User: A phenylalanine in a target loop stands out here, a greasy aromatic ring offered to whatever docks beside it. The target is a PPC domain-containing protein from Bilateria, and the binder is a small helical minibinder.
Target: MDVVSAKSSTTETYMIRLRPGQEIKTCLENLVEKNKLQAAFVMTAVGSVTKATLRFAHDAGSSTNRIHTFEEQMEIVSLVGTLNEEAHLHISLSDKDGKVIGGHVMGDLIVFTTCEVVIGNCAGLRVTRPFDASTGFPELACNKVDE
Starting binder: GLSYKIRYKDPDSPEAKEARKEALKPAEKGVDNMKEEYPGYSDYEKQKKRTRGLIKEWLLKDLGFSEAAAKQVLKKVDEKLAQ

Predicted structure:
Amino acid sequence: MDVVSAKSSTTETYMIRLRPGQEIKTCLENLVEKNKLQAAFVMTAVGSVTKATLRFAHDAGSSTNRIHTFEEQMEIVSLVGTLNEEAHLHISLSDKDGKVIGGHVMGDLIVFTTCEVVIGNCAGLRVTRPFDASTGFPELACNKVDE
Amino acid sequence: GLSYKIRYKDPDSPEAKEARKEALKPAEKGVDNMKEEYPGYSDYEKQKKRTRGLIKEWLLKDLGFSEAAAKQVLKKVDEKLAQ
């Protein structure tokens, strides 16, 4: 059974460290732009934040806004997602009691002491997010460069 | 079958009018989805522009509308974005 999307045989990697006060989402988006990455993703991340703004899941058709800002020191348990054409990131954070909360990253991920991130890029692929009429959302599409 | 370009050469034809009407349904859903995902967040204006741009690209590239036909659908999209 063939993959619906394109494949790449080579992953390029970037090892970076973010410093206190830097905003993680913006820094990753800037890295993608500076290096002209077209199919980038977060391989792993470790570190801590002092702030995060997340959107939680909600029922379709609900009017309740699930966007919450947390201002406390938290450990990054996981950061996953794709970075083209905009960052699409989910994060899990643990607090001082080890309680974990997570969701869709809206922004305001402010580094406390450090955030070490490994970024992969699927060489030869281009990711876009065209409008998908069946869902009504921008959805991932992936093609070989020059296709 | 006939290409979308040929089908939409006469913007006042019944086929062109129906195509625009049918395209408006998912386009309006896209605007509603964006409003539900970003209410009151600082990125809202950026997301309005992105959503409009993606709908325009879909009209032109996927549905094969002419610029004029896409503009007519986008006029309704812009009205909804402004609400």
């Amino acid at each position: 059974m063939d993959v619906v999307s394109a494949k790449s045989s080579t992953t390029e990697t970037y090892m970076i460290r973010l410093r206190p006060g830097q905003e993680i989402k913006t820094c990753l988006e800037n890295l993608v732009e500076k290096n002209k990455l077209q199919a980038a993703f977060v391989m792993t991340a470790v570190g801590s934040v002092t702030k995060a703004t997340l959107r939680f899941a909600h029922d379709a058709g609900s009017s309740t806004n699930r966007i919450h800002t947390f201002e406390e020191q938290m450990e990054i348990v996981s950061l996953v997602g794709t970075l083209n054409e905009e960052a699409h990131l989910h994060i899990s954070l643990s607090d001082k009691d080890g309680k974990v909360i997570g969701g869709h990253v809206m922004g305001d991920l402010i580094v406390f002491t450090t955030c070490e991130v490994v970024i992969g890029n699927c060489a030869g692929l281009r990711v876009t997010r065209p409008f998908d009429a069946s869902t009504g959302f921008p959805e991932l599409a992936c093609n070989k460069v020059d296709e | 079958g006939l290409s979308y370009k040929i089908r939409y050469k006469d913007p006042d034809s019944p086929e062109a009018k129906e195509a625009r009407k049918e395209a408006l349904k998912p386009a309006e859903k896209g605007v509603d989805n964006m409003k539900e995902e970003y209410p009151g967040y600082s990125d809202y204006e950026k997301q309005k522009k992105r959503t409009r741009g993606l709908i325009k690209e879909w009209l032109l590239k996927d549905l094969g509308f002419s610029e004029a036909a896409a503009k007519q659908v986008l006029k309704k999209v812009d009205e909804k974005l402004a609400q």
What meets that ring, and what surrounds it?

Model: The ring is target F131, and binder I55 and W58, both on helix 2, pack against it. Nearby, binder N33 on helix 1 reaches the target's 135–137 loop, binder E37 pairs with target R55, and binder Y41, in the loop between the helices, covers target T53 and M106. Binder K46, Q47 and R50 face target E86. The structures are modelled, and every effect on binding quoted here is a calculated interface score, not a lab result. The starting design is the first template.

User: Round 1 is Y41L+L54Y. What happens?

Model: Y41 packs on target T53 and M106 and hydrogen-bonds to the backbone of M106; L54, on helix 2, packs on target P138. The pair underperforms the template in silico, so the template stays. L41 now packs on I67 instead, while Y54 still covers P138. Leucine cannot make the tyrosine's hydrogen bond, which may contribute, though the two mutations are not separated.

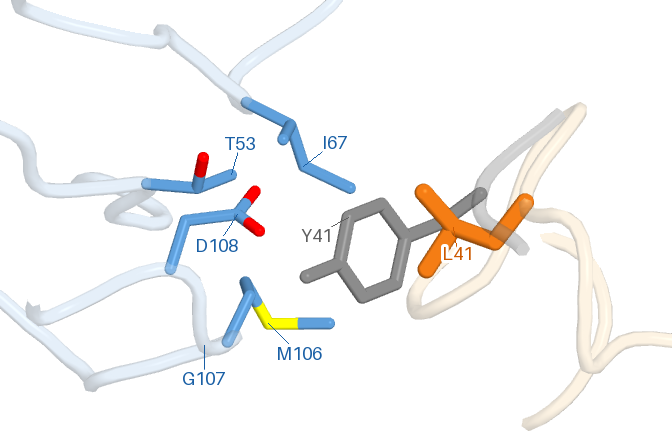
Y41L beside target T53, I67, M106, G107 and D108, with the old side chain gray, the new one orange and the target blue. Each close-up shows one of several predicted models, with close polar atoms joined by dashes; the discussion ignores those that don't recur across predictions.

User: Round 2 tries Y41F+I55G on the same template.

Model: Y41 has the contacts just described, and I55 packs on target F131. The modelled interface deteriorates sharply, and the template is kept. The model settles on no reliable placement, so there are no new contacts to read. Glycine has no side chain to offer F131, a likely part of the problem, but this round alone cannot assign blame.

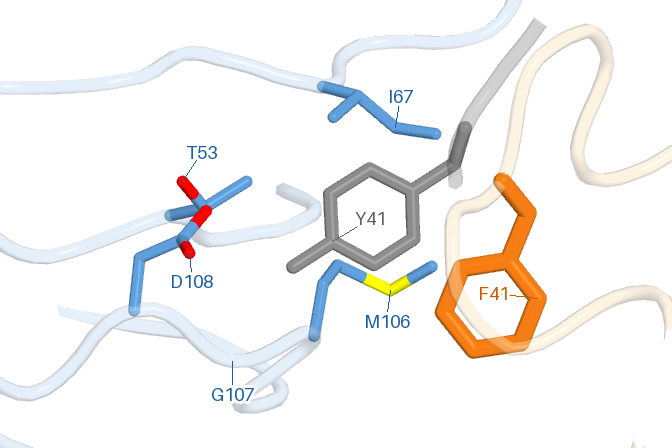
Y41F near target T53, I67, M106, G107 and D108.

User: Round 3 is a single mutation, N33L. Is a greasy residue of similar size good enough?

Model: N33 hydrogen-bonds through its side chain to the backbone of target T135 and G136, and packs on F137. With leucine, the design falls far behind the template in silico and is dropped. The predicted pose is too uncertain to show replacement contacts. The probable reason is polarity: leucine fills space but cannot hydrogen-bond to that backbone.

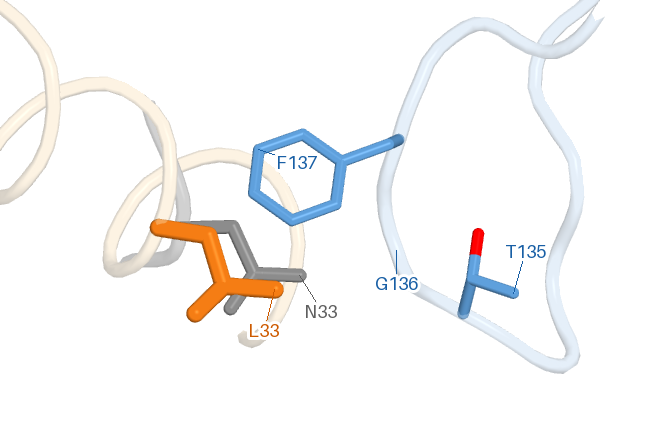
N33L facing target T135, G136 and F137.

User: Round 4 takes Y41F alone.

Model: At stake are the packing on target T53 and M106 and the hydrogen bond to M106's backbone. The modelled interface holds level, and the template stays. F41 still packs on M106, without the hydrogen bond. The aromatic ring probably matters more here than the hydroxyl. This also shifts suspicion for round 2 towards I55G, or its combination with Y41F.

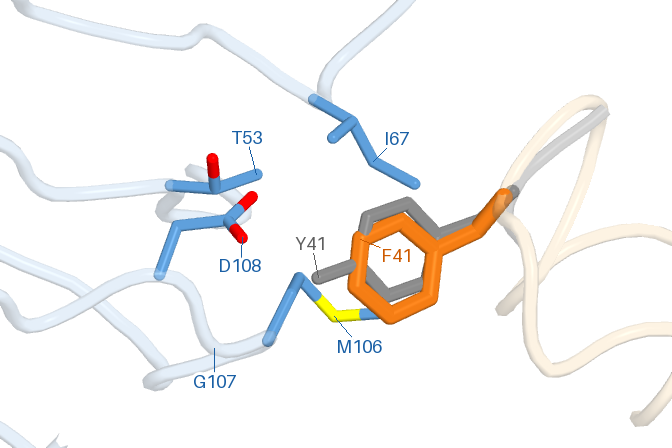
Y41F on its own, with target T53, I67, M106, G107 and D108.

User: Round 5 changes three helix 2 positions: K46P+Q47L+L54N.

Model: K46 forms a salt bridge with target E86, Q47 hydrogen-bonds to the same glutamate, and L54 packs on P138. The triple mutant underperforms by a wide margin in silico, leaving the template unchanged, and its docking is not predicted with confidence. Two polar partners of E86 disappear together, and proline tends to disrupt helices. Either could contribute, but the round cannot say which mutation matters most.

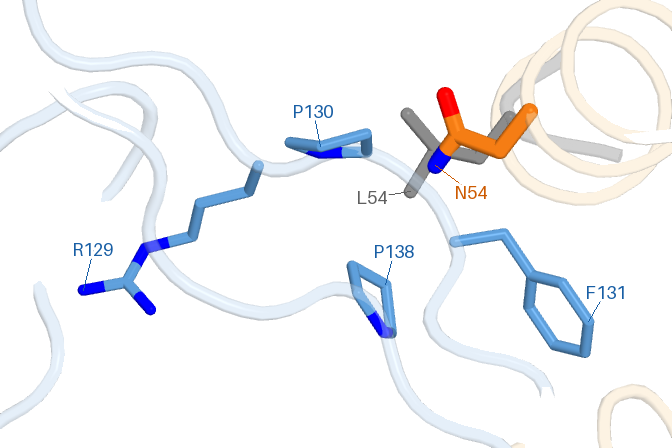
L54N near target R129, P130, F131 and P138.

User: Round 6 returns to helix 1 with N33S. Serine is at least polar.

Model: The asparagine it replaces holds the backbone of target T135 and G136 and packs on F137. The modelled interface deteriorates greatly, so N33 remains. No dependable pose emerges. Serine can hydrogen-bond but is shorter, so reach probably matters as well as polarity.

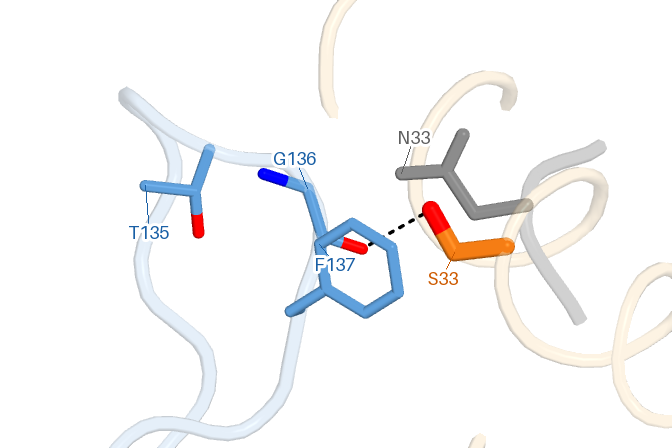
N33S opposite target T135, G136 and F137.

User: Round 7 adds acids: P26E+N33D+Y41D.

Model: P26, on helix 1, packs on target A133; N33 and Y41 have the roles already described. This combination is far worse than the template in silico, and is not carried forward. The binding pose is left unresolved. Three added negative charges replace two packing surfaces and an amide, a poor trade on general grounds, though no single mutation can be blamed.

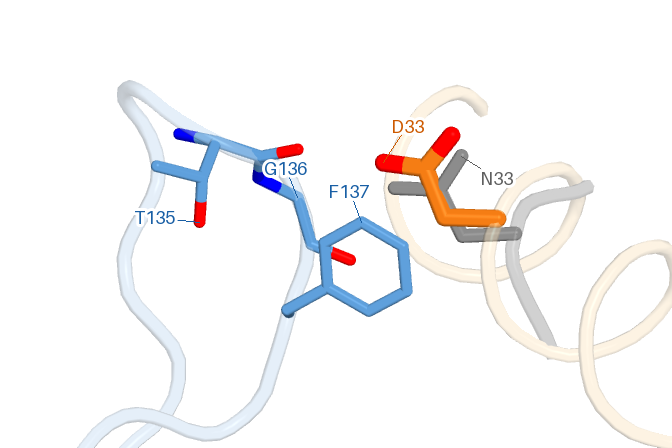
N33D laid onto the earlier design's pose, with target T135, G136 and F137.

User: Round 8 is N33M+Y38D+W58I.

Model: Besides N33, this touches Y38, at the end of helix 1, which packs on target M106, and W58, which packs on F131 and A133. The modelled interface deteriorates heavily; the template stands. Again, the model commits to no clear arrangement. Methionine lacks asparagine's amide, and isoleucine offers less surface than tryptophan, so several losses may add up.

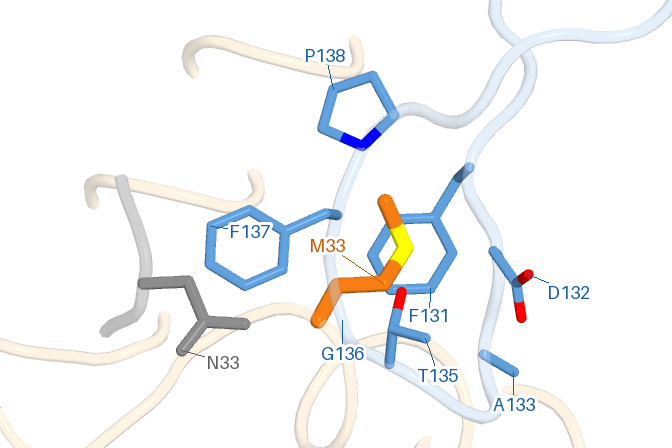
N33M laid onto the earlier design's pose, with target F131, D132, A133, T135, G136, F137 and P138.

User: Round 9 swaps charges: E37K+R50T.

Model: E37 makes a salt bridge to target R55, a hydrogen bond from its own backbone to R55, and packing on R55 and F137. R50 pairs with E86 and packs on it and P138, with target R129's like charge close by. The double mutant underperforms in silico, so both residues stay. K37 keeps only a marginal touch on R55, and T50 has no lasting contact. Lysine facing arginine is a likely charge clash, but losing R50 may also count.

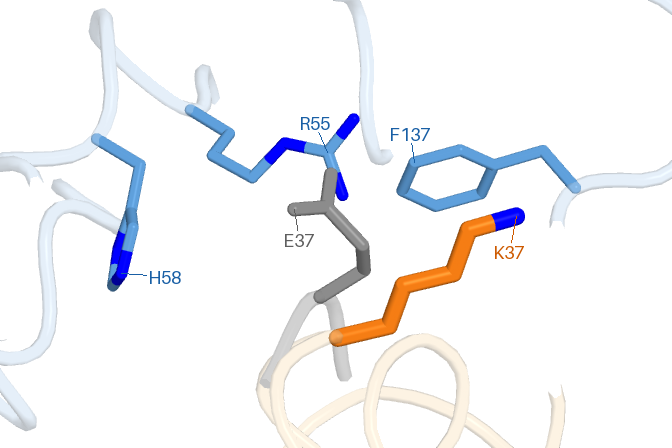
E37K near target R55, H58 and F137.

User: Round 10 is G30A+N33E.

Model: G30, on helix 1, only grazes target F131 and G136, while N33 makes its usual hydrogen bonds and F137 contact. The design scores far below the template in silico and is set aside, with no firm pose to interpret. Glutamate is longer and charged where asparagine is neutral, a plausible cause, but G30A is not tested separately.

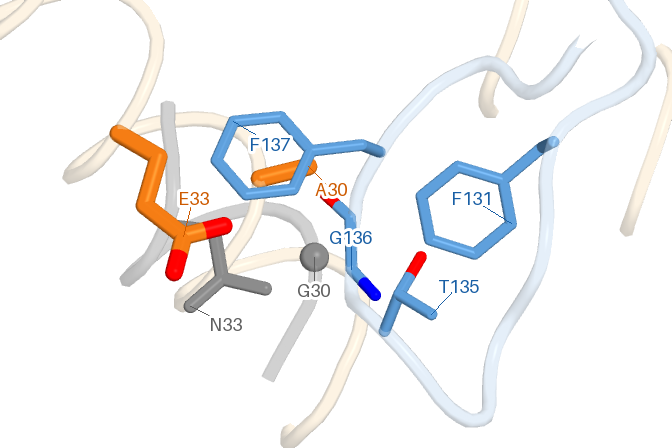
N33E and G30A near target F131, T135, G136 and F137.

User: Round 11 covers helix 1 again: A27Y+E36S+E37V.

Model: A27 lightly touches target F131, E36 has no steady contact, and E37 holds R55 and packs on F137. The modelled interface deteriorates severely, and the template survives. New contacts cannot be assigned reliably. Valine cannot form a salt bridge with R55, and tyrosine adds considerable bulk at 27; the round does not separate these effects.

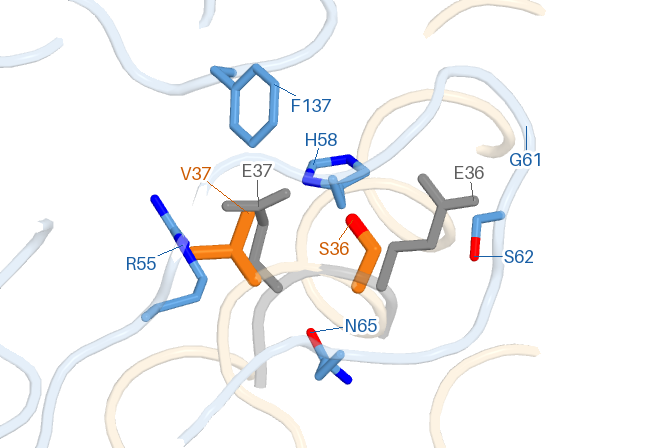
E37V and E36S with target R55, H58, G61, S62, N65 and F137.

User: Round 12 pairs Y38H with T51I.

Model: Y38 packs on target M106; T51, on helix 2, has no steady target contact. The pair outperforms the template in silico and becomes the new template. H38 still packs on M106, I51 now packs on F131 and P138, and Y41 gains a hydrogen bond to D108. The added greasy contact at 51 is a reasonable explanation, although Y38H could share the credit.

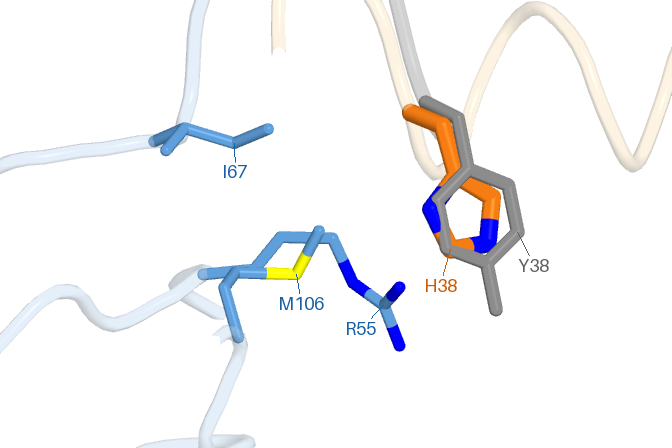
Y38H beside target R55, I67 and M106.

User: From that new template, round 13 is A27R+H38Y, which restores the original tyrosine at 38.

Model: A27 just brushes target F131, and H38 packs on M106. The modelled interface deteriorates sharply, so H38 and A27 both remain. The pose is not trustworthy enough to list contacts. A long, charged arginine beside a greasy ring may fit poorly, but the reversal at 38 is tied to it, so the cause stays open.

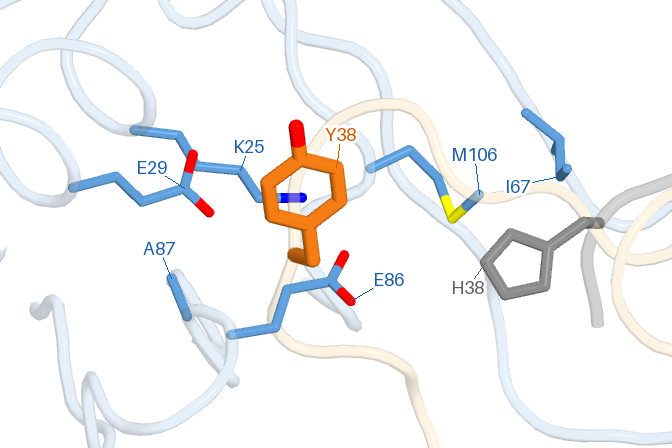
H38Y laid onto the earlier design's pose, with target K25, E29, I67, E86, A87 and M106.

User: Round 14 is P26V+K46N+W58H.

Model: P26 packs on target A133, K46 now makes only slight contact with E86, and W58 packs on F131 and A133. The triple mutant is much worse than the template in silico and goes no further; its docked position is unclear. Histidine is smaller and more polar than tryptophan, so weaker cover over F131 is a fair guess, not an isolated result.

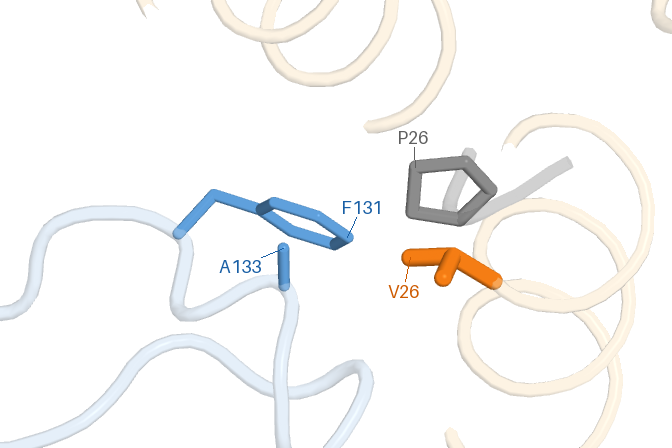
P26V near target F131 and A133.

User: Round 15 is P39E+Y41F+K46E.

Model: P39, in the loop, packs on target I67; Y41 packs on T53, I67 and M106 and hydrogen-bonds to M106's backbone and D108; K46 has its slight E86 contact. The modelled interface comes out even, and the template stays. F41 keeps I67 and M106, while E39 and E46 have no steady contact. E36 gains a salt bridge with R66, but E37 loses its backbone hydrogen bond to R55. Such gains and losses may offset each other.

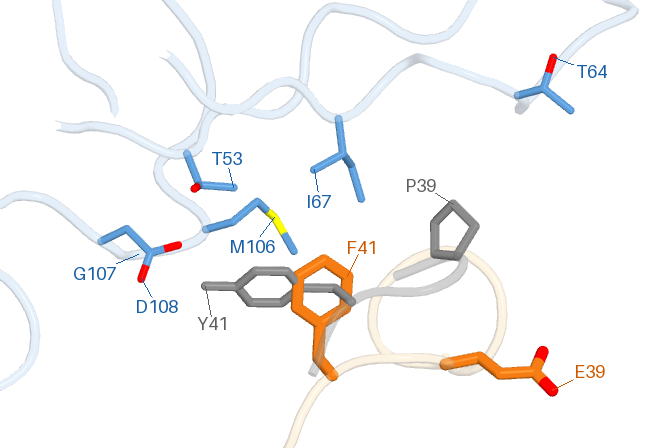
Y41F and P39E near target T53, T64, I67, M106, G107 and D108.

User: Round 16 is Y41W alone.

Model: The tyrosine has the contacts listed in the last round. Tryptophan outperforms it in silico, and Y41W joins the template. W41 packs on T53, M106 and G107 and keeps the hydrogen bond to M106's backbone, while the contacts with I67 and D108 go. A larger aromatic surface probably suits this patch.

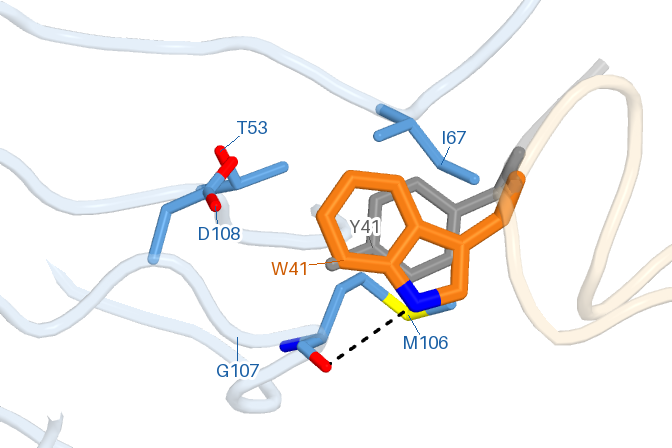
Y41W with target T53, I67, M106, G107 and D108.

User: Round 17 builds on that with D10A+E37D+P39A.

Model: D10, in a loop, has no steady target contact. E37 bridges to both R55 and R66, hydrogen-bonds to R55 through its backbone, and packs on R55 and F137; P39 packs on I67. The modelled interface improves, and all three mutations enter the template. D37 keeps both salt bridges and the backbone hydrogen bond but loses F137, and A39 scarcely meets I67. The contacts do not explain the gain, or show which mutation brings it.

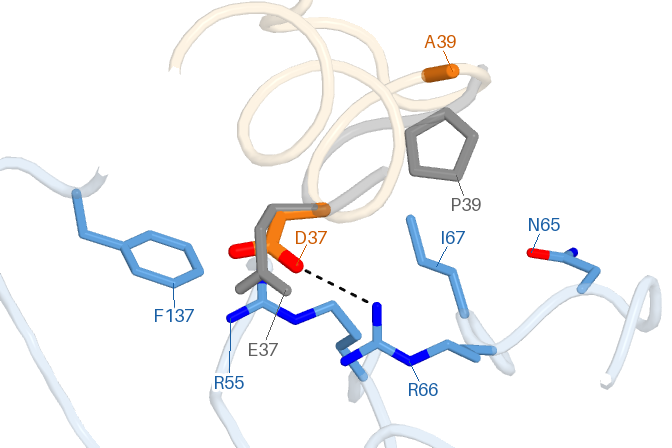
E37D and P39A near target R55, N65, R66, I67 and F137.

User: Round 18 is E36A.

Model: E36, on helix 1, now hydrogen-bonds to target H58 and forms a salt bridge and a backbone hydrogen bond with R66. The modelled interface is essentially unchanged, so the template keeps E36. A36 has no steady target contact. D37 also pairs with R66, which may make E36's charge partly redundant.

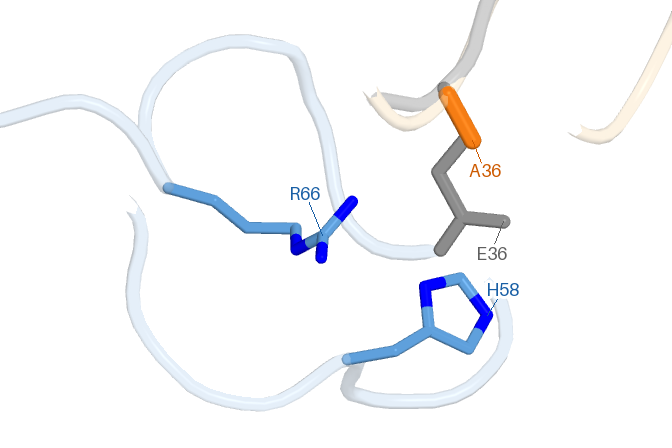
E36A near target H58 and R66.

User: Which design stands at the end, and what does this target want from a binder?

Model: The best design is the round 17 template, carrying Y38H, T51I, Y41W, D10A, E37D and P39A. It is predicted to do far better than the start.
Best binder: GLSYKIRYKAPDSPEAKEARKEALKPAEKGVDNMKEDHAGWSDYEKQKKRIRGLIKEWLLKDLGFSEAAAKQVLKKVDEKLAQ

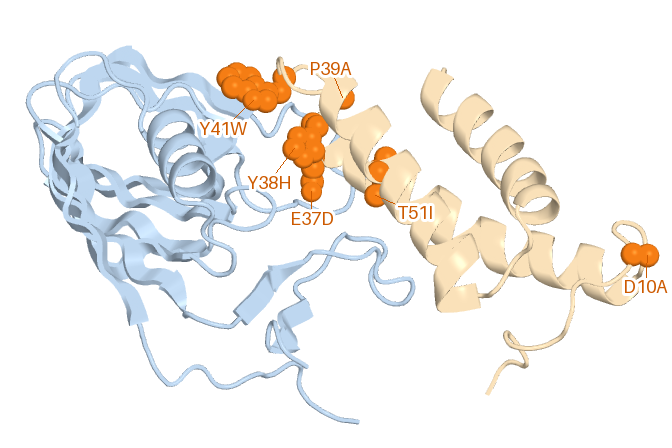
The whole complex, with the target pale blue, the binder pale orange and the side chains changed from the start as orange spheres.

The predictions favor asparagine at 33 most clearly: leucine and serine each fail alone, and aspartate, glutamate and methionine fail in combinations. The target's 135–137 loop seems to want a neutral side chain that can both hydrogen-bond and reach.

At 41 they favor a broad aromatic: tryptophan leads, with tyrosine and phenylalanine about level. Leucine and aspartate appear only in losing combinations.

At 37, a short acid suits target R55 and R66; lysine and valine fare badly, though never alone. E36 looks expendable.

Around F131, A133 and P138, the favored surface is greasy: P26, I51, L54, I55 and W58. Avoid trimming it or making it polar, and be wary of bulk at 27, though those warnings rest on combined mutations. Near E86, Q47 and R50 are sensible polar and basic partners. K46 is less certain, since K46E sits in a combination that breaks even.